Designing a minibinder against ribonuclease VapC

The target is ribonuclease VapC from Halobacteria, or possibly one domain of it: MFLDTSAIIAYQQGDERAVEYLDDGRPWYTSTICAFEYINGRLGSGETDVLAVRQEFSDVQTLDLNEPIAVEAARLQDEIMTDGGRLATADMLVAATARSTGDELVVADSDFETEVLQTVMEVTNLRK

The starting binder has 93 residues: MLEEQKEFVRKMLELYLEGKNEEFQETIQLVFQSEPETARIIFKAFKKGLKKIGKKEEYKKLSEEEKRKKFEEGMKVAEEYLEEEERRRRRRQ

The predicted pose of the binder on its target:
Amino acid sequence: MFLDTSAIIAYQQGDERAVEYLDDGRPWYTSTICAFEYINGRLGSGETDVLAVRQEFSDVQTLDLNEPIAVEAARLQDEIMTDGGRLATADMLVAATARSTGDELVVADSDFETEVLQTVMEVTNLRK
Amino acid sequence: MLEEQKEFVRKMLELYLEGKNEEFQETIQLVFQSEPETARIIFKAFKKGLKKIGKKEEYKKLSEEEKRKKFEEGMKVAEEYLEEEERRRRRRQ
């Protein structure tokens, strides 16, 4: 399964629905963008042990941003615009990373535009 | 490139099932540098093979002979998927 930042956080917090859904979906993937977003939520002191924060989700495999993914993100954005949707750049890059694994993108965010993205790829929102 | 795809899937299954996380990470990054459709096909084949083999924790408990049999069953499923995707691709050309 491909986990965005919100799904990783929900699992780490012991959210019952996230744990139950994700435990059977190993291996887990994420984007380097999502890895940064998770760590970024813990910053502020200037002395944060960022590698220790990364180790909190050490069983999630990160996938790098590259030019094929940037092009795929552009394809995805163009596809969803026919339905009136448009995602922010970071969300599109994450979605393109997920589509390139052939796995579902799992989110846990009630504000995520799940239905827009579901027109072009498999998305599961644990908050819907 | 069908044989190269089979080699990547075999390597991904071996590394994942043996708990070689760093080498697994390196291998999936290499696959991920392919065109997105090619990467998707390899990852899906890996997922289908892994589903046939079962959970890593249960696999580790098997004897070496049982591991070999299970692994080849999973590889057969993955290879059948890769072969079907190759036939589908040729029809579109």
């Amino acid at each position: 399964m491909f986990l965005d930042t919100s799904a990783i956080i929900a699992y780490q917090q012991g959210d019952e629905r996230a744990v139950e859904y994700l435990d059977d979906g190993r291996p887990w993937y994420t984007s380097t963008i999502c890895a940064f977003e998770y760590i970024n939520g813990r910053l502020g002191s200037g002395e944060t042990d960022v590698l220790a924060v990364r180790q909190e989700f050490s069983d999630v495999q990160t996938l790098d941003l590259n030019e094929p993914i940037a092009v795929e993100a552009a394809r995805l954005q163009d596809e969803i615009m026919t339905d009136g949707g448009r995602l922010a750049t970071a969300d599109m890059l994450v979605a393109a990373t997920a589509r390139s694994t052939g796995d579902e993108l799992v989110v846990a965010d009630s504000d995520f535009e799940t239905e827009v993205l579901q027109t072009v790829m498999e998305v599961t929102n644990l908050r819907k | 490139m069908l044989e190269e795809q089979k080699e990547f899937v075999r390597k991904m299954l071996e590394l994942y099932l043996e708990g070689k996380n760093e080498e697994f990470q390196e291998t999936i990054q290499l696959v991920f540098q392919s065109e997105p459709e090619t990467a998707r096909i390899i990852f899906k084949a890996f997922k289908k093979g892994l589903k046939k083999i079962g959970k890593k924790e249960e696999y580790k408990k098997l004897s070496e002979e049982e591991k070999r049999k299970k692994f080849e069953e999973g590889m057969k499923v993955a290879e059948e998927y890769l072969e079907e995707e190759e036939r589908r691709r040729r029809r579109r050309q």

The site includes the target's strand residues Tyr29 and Gln61 to Leu63, helical residues such as Ile69, Glu72 and Ser100, and loops bearing Asp24, Pro27, Asp64, Gly102 and Asp103. The binder meets it mainly through helices 2 and 3. Nothing here is measured; structures and outcomes alike are computed predictions. Each design is built from and compared with the incumbent, the best design so far.

What is the verdict on Q29Y with F32S?

Result: Unfavourable, with weaker predicted binding. In binder helix 2, Gln29 hydrogen-bonds to target Thr62 and Asp64, whereas tyrosine only rests against Asp64. Serine keeps binder Phe32's backbone bond to target Asn66 but loses its packing against Leu63, Ile69, Thr97 and Ser100. Either loss could matter.

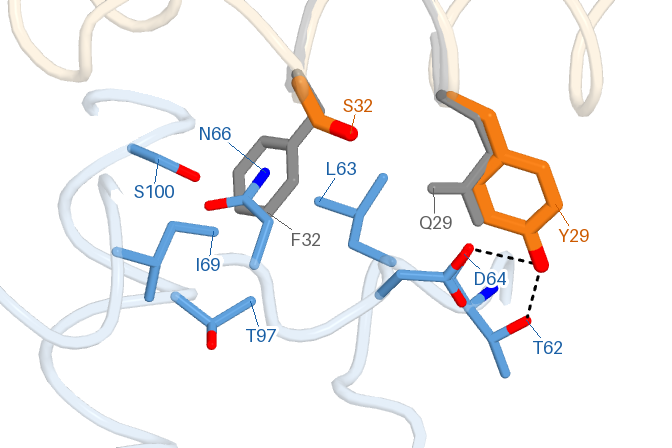
Q29Y and F32S, with old side chains gray and new ones orange, beside target residues in blue, including Thr62, Leu63, Asp64 and Ile69. Throughout, dashed lines are the polar contacts of just the one model drawn; the text counts only contacts that most of the models share.

Should the design with R40Y and F43Y be considered a downgrade from the incumbent?

Result: Yes, a large predicted downgrade. In binder helix 3, Arg40 forms a salt bridge with target Glu72, and Phe43 lies against target Tyr29 and Thr101. The variant cannot be placed reliably, so the cost of removing a charge or burying a hydroxyl is only inferred.

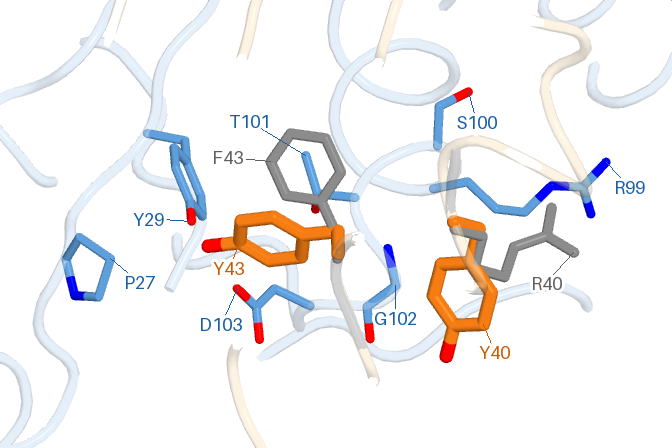
R40Y and F43Y laid onto the earlier design's pose, near target Tyr29, Arg99 and Thr101.

Which better describes the design with F24Q and I28Y: a stronger binder than the incumbent, or a weaker one?

Result: A much weaker one, as modelled. Binder Phe24 and Ile28, in helix 2, together cover target Pro27, Tyr29, Gln61 and Leu63. No dependable complex emerges after replacement. Glutamine may be too polar for this patch, or tyrosine too bulky.

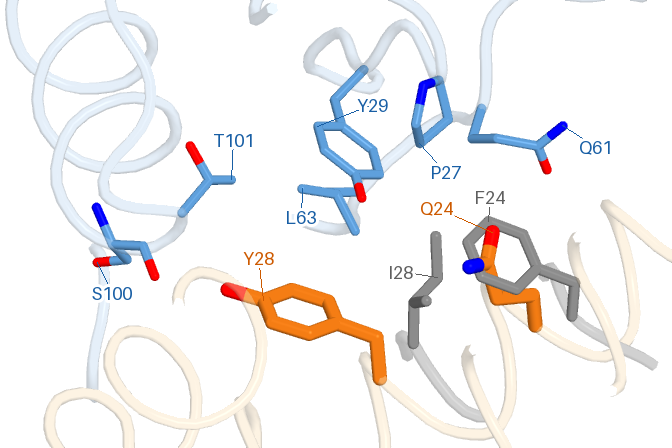
F24Q and I28Y superimposed on the earlier pose, with target Pro27, Tyr29, Gln61 and Leu63.

If Y16D and F43L go into the binder, is the complex more or less stable?

Result: Far less stable, by prediction. Binder Tyr16, in helix 1, leans on target Pro27, a nonpolar ring that probably suits aspartate poorly. Leucine may also cover target Tyr29 and Thr101 less fully than phenylalanine, although the new arrangement is uncertain.

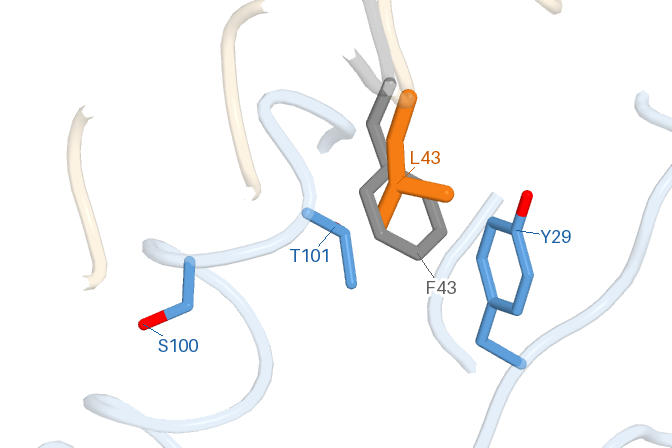
F43L beside target Tyr29, Ser100 and Thr101.

Which word fits binding with N21H and F24H: stronger or weaker?

Result: Weaker, by a wide predicted margin. Binder position 21, in helix 2, only grazes target Gln61 with either residue. Binder His24 trades phenylalanine's packing against target Pro27 and Gln61 for a hydrogen bond to target Tyr29. Other contacts shift both ways, with binder Ile28 also leaving Gln61. The new bond seems poor compensation for the lost packing.

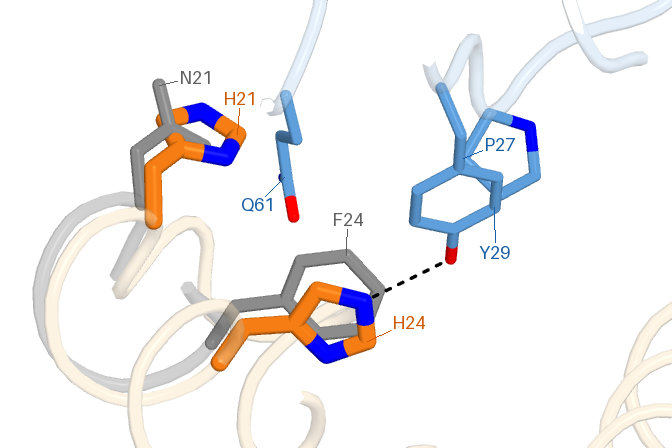
N21H and F24H with target Pro27, Tyr29 and Gln61.

Is there any binding benefit from F24S with Q33E?

Result: None; the pair is a severe predicted liability. Serine removes the binder ring covering target Pro27 and Gln61, while glutamate adds charge where helix 2 merely brushes target Asn66 and Pro68. The lost ring is the likelier cause, but there is no trustworthy structure to check.

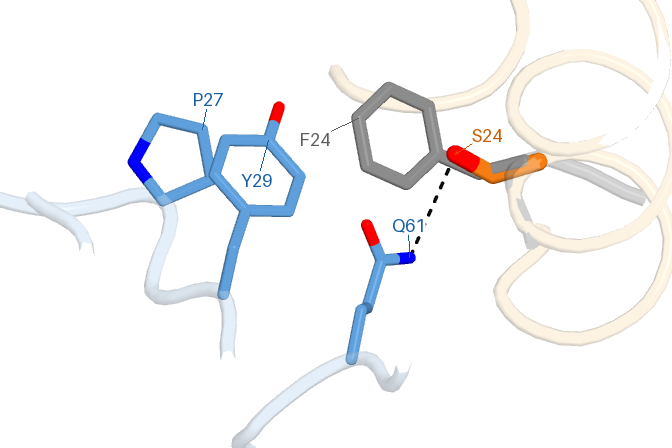
F24S near target Pro27, Tyr29 and Gln61.

What is the verdict on R40K with K47L?

Result: Very unfavourable, with much weaker binding expected. Binder Arg40 and Lys47, in helix 3, form salt bridges with target Glu72 and Asp103 respectively. Leucine cannot make such a bridge, and lysine has less reach than arginine. Either could contribute, and the variant's position remains unresolved.

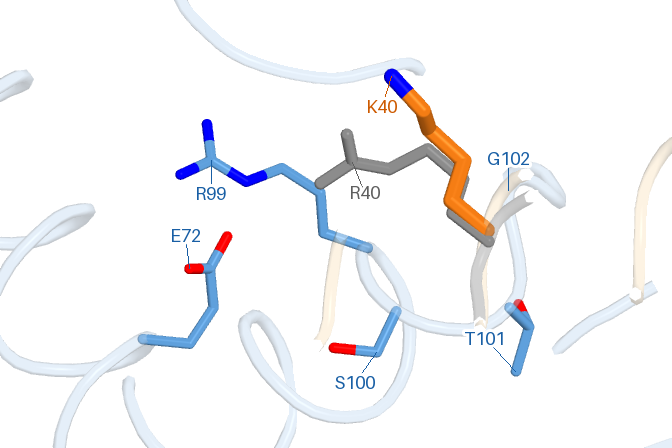
R40K laid onto the earlier pose, with target Glu72, Arg99 and Ser100.

Does the design with F43Y and L50F count as a downgrade?

Result: Yes, a steep one in the prediction. Binder Leu50, in helix 3, scarcely reaches target Arg26 and Pro27, whereas Phe43 sits against target Tyr29 and Thr101. With no convincing complex to inspect, a poorly accommodated hydroxyl and crowding by the added ring both remain plausible.

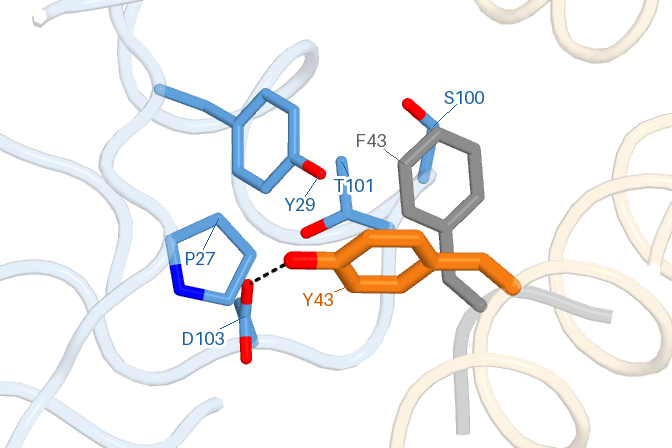
F43Y among target residues including Tyr29, Thr101 and Asp103.

Do I28A and K44E make a stronger binder than the incumbent, or a weaker one?

Result: A far weaker one, as computed. Alanine probably cannot fill binder Ile28's space against target Tyr29, Gln61 and Leu63. Binder Lys44, in helix 3, touches target Gly102, so glutamate might be repelled by neighbouring Asp103. The variant's placement is too doubtful to confirm either idea.

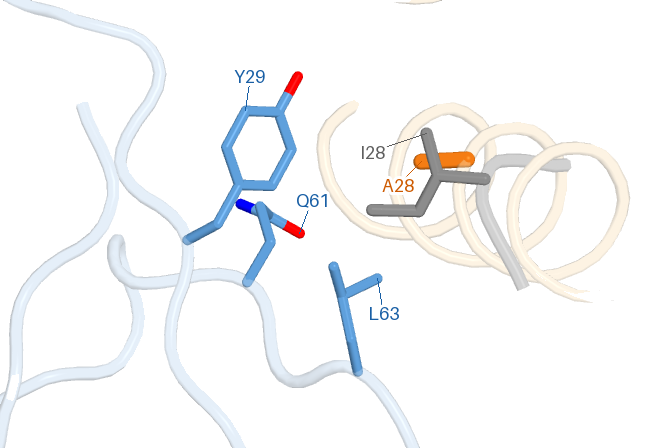
I28A facing target Tyr29, Gln61 and Leu63.

With A39S and K44R in the binder, is the complex more or less stable?

Result: More stable, by prediction. In binder helix 3, Ala39 hardly meets target Ser100, but serine hydrogen-bonds to its backbone. Binder Arg44 keeps the positive charge and the contact with target Gly102, and binder Lys47 gains packing against target Asp103. The pair may seat the helix better, though neither replacement is tested alone. Both are carried forward in the new incumbent.

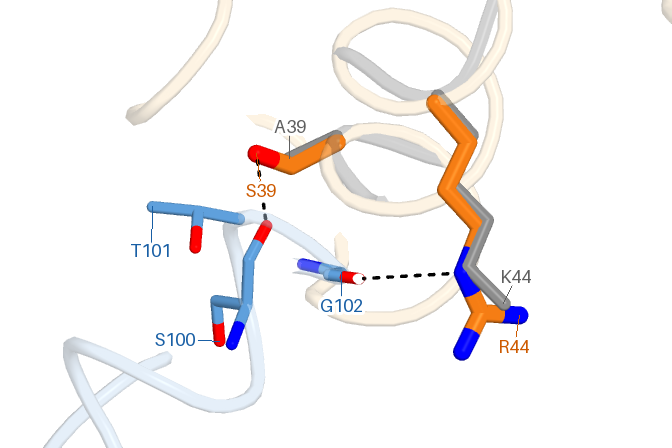
A39S and K44R beside target Ser100, Thr101 and Gly102.

Is binding with Q29L and K55Y stronger or weaker?

Result: Much weaker, as modelled. Leucine cannot reproduce binder Gln29's hydrogen bonds to the backbone of target Thr62 and Asp64. Tyrosine lacks the charge that pairs Lys55, in a binder loop, with target Asp24. These missing polar partners may explain why no reliable binding arrangement appears.

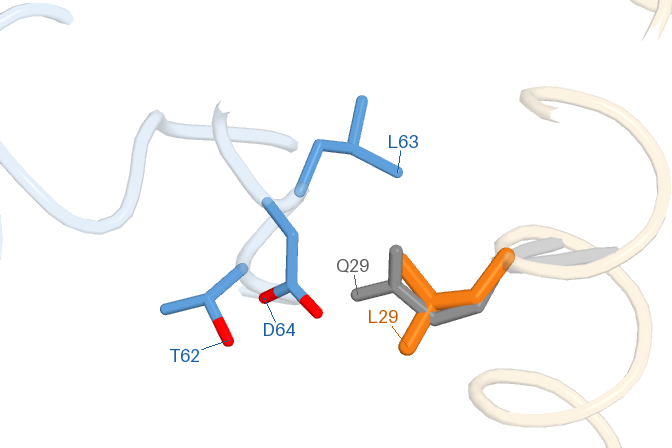
Q29L superimposed on the earlier pose, with target Thr62, Leu63 and Asp64.

Does binding benefit from R40G with K55R?

Result: No, the pair is a predicted liability. Binder Gly40 keeps the backbone bond to target Ser100 but loses arginine's packing against Ser100 and Gly102; the bridge to target Glu72 is already absent in this incumbent. Binder Arg55 preserves the bridge to target Asp24, while binder Gln29 loses its bond to target Asp64's backbone. Reduced packing or a more flexible helix could be responsible.

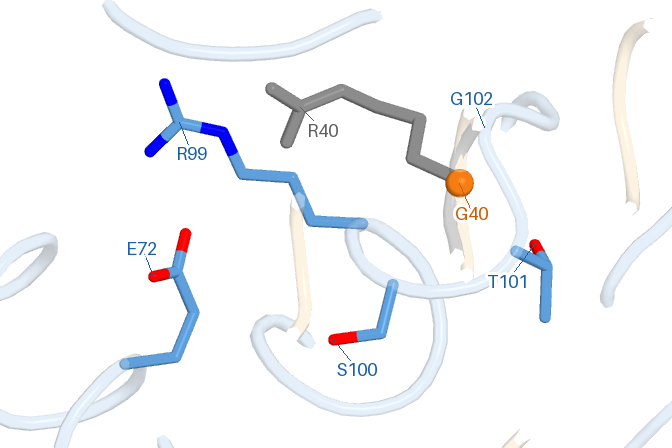
R40G near target Glu72, Arg99, Ser100 and Gly102.

What is the verdict on Q25Y with I28Y?

Result: Strongly unfavourable, with far weaker predicted binding. In binder helix 2, Gln25 hydrogen-bonds to the backbone of target Thr62, and Ile28 fits against target Tyr29, Gln61 and Leu63. Large rings on successive turns may crowd the target's strands, although the new contacts cannot be established.

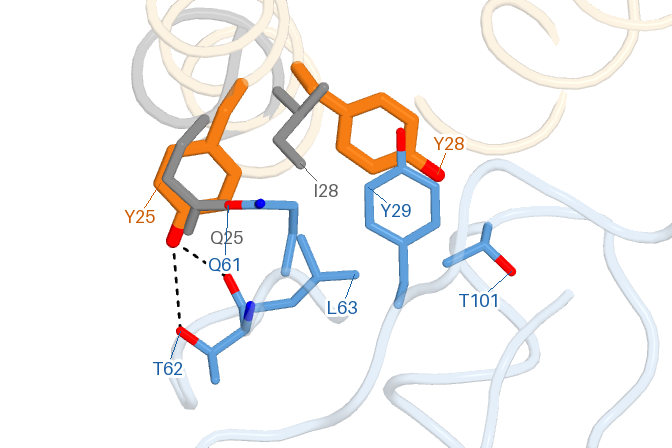
Q25Y and I28Y with target Tyr29, Gln61, Thr62 and Leu63.

Should the design with F8L and Q29N be considered a downgrade?

Result: No, a predicted upgrade. Binder position 8, in helix 1, has no lasting target contact before or after. Binder Asn29, like glutamine, bonds to the backbone of target Thr62 and Asp64. Binder Phe24, Gln25 and Phe32 gain packing against target Tyr29, Thr62 and Thr101 respectively, while binder Ser39 loses its bond to target Ser100. The shorter amide may draw helix 2 closer, or leucine may adjust the binder's fold. Both replacements pass into the new incumbent.

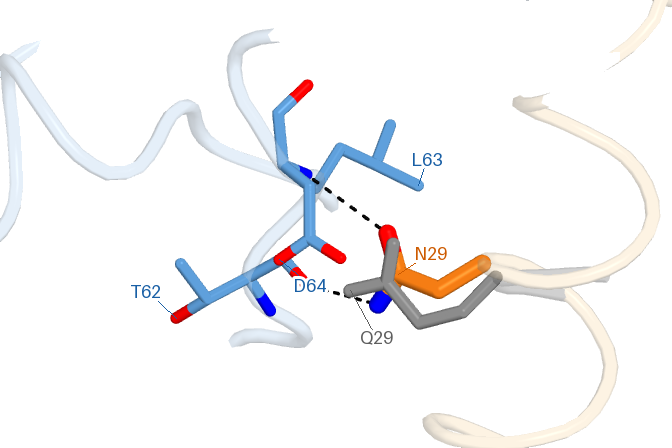
Q29N alongside target Thr62, Leu63 and Asp64.

Which better describes the design with Y16W and F32M: a stronger binder or a weaker one?

Result: Neither; predicted binding is about equivalent. Binder Trp16 keeps contact with target Pro27 and adds Arg26. Binder Met32 retains phenylalanine's contacts except that with target Thr97, suggesting that a large nonpolar side chain can serve without being aromatic. The incumbent stays.

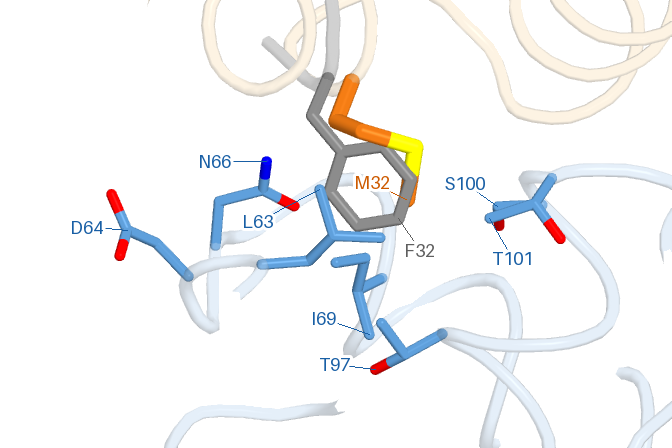
F32M among target Leu63, Ile69, Thr97, Ser100 and Thr101.

If F32H and F46E go into the binder, is the complex more or less stable?

Result: Much less stable, as computed. Binder His32 gains hydrogen bonds to target Asp64 and Ser100 but stops packing against Ser100 and Thr101. In binder helix 3, Glu46 gives up phenylalanine's contact with target Pro27 and only skims target Tyr29. Binder Arg40 also loses the bridge to target Glu72 that this incumbent has. Polar groups probably suit these largely nonpolar patches poorly.

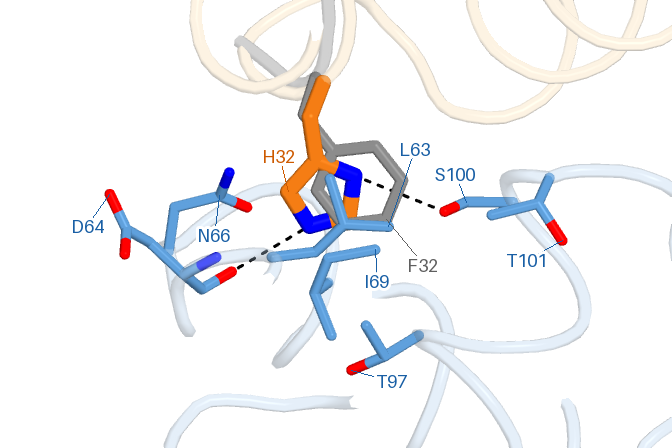
F32H with target Leu63, Asp64, Ile69 and Ser100.

Which word fits binding with F32M and Y59F: stronger or weaker?

Result: Neither; it is predicted to be about equal. Binder Met32 again covers target Leu63, Ile69, Ser100 and Thr101 while missing Thr97. Binder position 59, in helix 4, makes no persistent target contact with either ring. Neither replacement is kept.

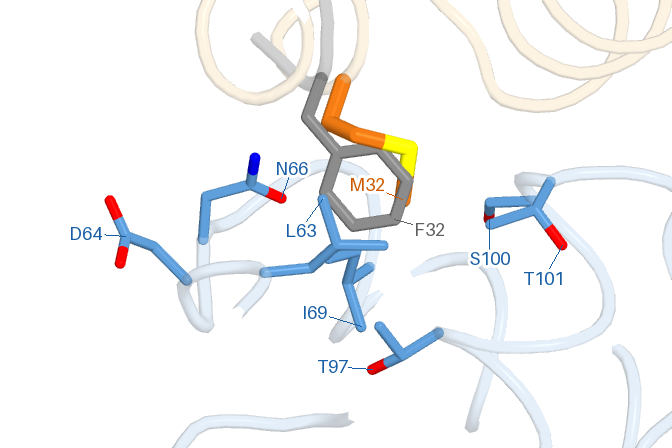
F32M beside target Leu63, Ile69, Thr97 and Thr101.

Is there any binding benefit from Y16W with T27L?

Result: No predicted benefit, and no real harm. Binder Trp16 again reaches target Arg26 as well as Pro27. Binder position 27, in helix 2, has no regular target partner either way, and binder Ile28 loses contact with target Gln61. The larger ring appears tolerated, and the incumbent stays.

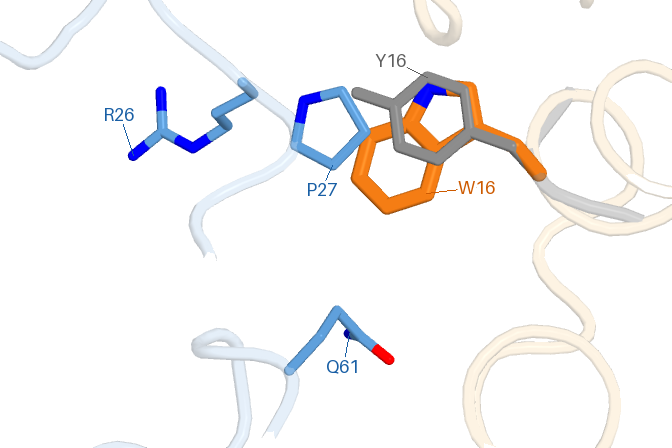
Y16W near target Arg26, Pro27 and Gln61.

The best design overall carries F8L, Q29N, A39S and K44R, and is predicted to bind far better than the start, with a confidently modelled interface. Its sequence is: MLEEQKELVRKMLELYLEGKNEEFQETINLVFQSEPETSRIIFRAFKKGLKKIGKKEEYKKLSEEEKRKKFEEGMKVAEEYLEEEERRRRRRQ

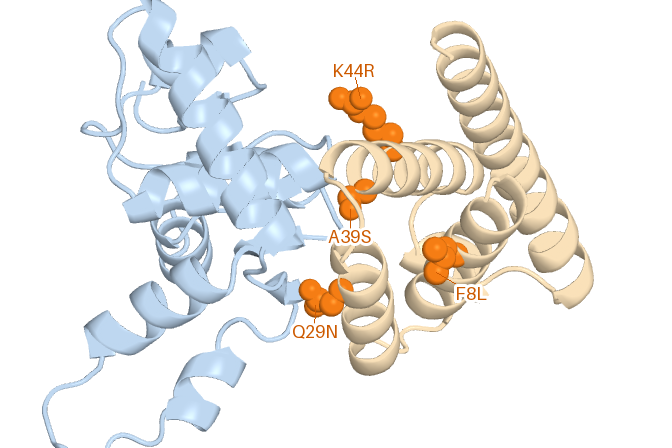
The whole final complex, with the target pale blue, the binder pale orange and side chains that differ from the start shown as orange spheres.

Against this target, the predictions favour a nonpolar binder face bordered by polar contacts, although paired replacements make each position's role an inference. Binder Phe24, Ile28, Phe43 and Phe46 cover the surface around target Pro27, Tyr29, Leu63 and Thr101. Binder position 32 suits phenylalanine or methionine against target Leu63 and Ile69, and binder position 16 accepts tyrosine or tryptophan beside target Pro27.

The target backbone at Thr62 and Asp64 favours amides, supplied by binder Gln25 and Asn29. Positive side chains at binder positions 40, 47 and 55 pair with target Glu72, Asp103 and Asp24 respectively, while binder Ser39 and Arg44 are favoured together near target Ser100 and Gly102.

The predictions argue against small or polar residues in the nonpolar face, even when they add a hydrogen bond. They also disfavour designs that put tyrosine at binder position 28 or 43, remove the amide at 29, or give up the positive charges along helix 3.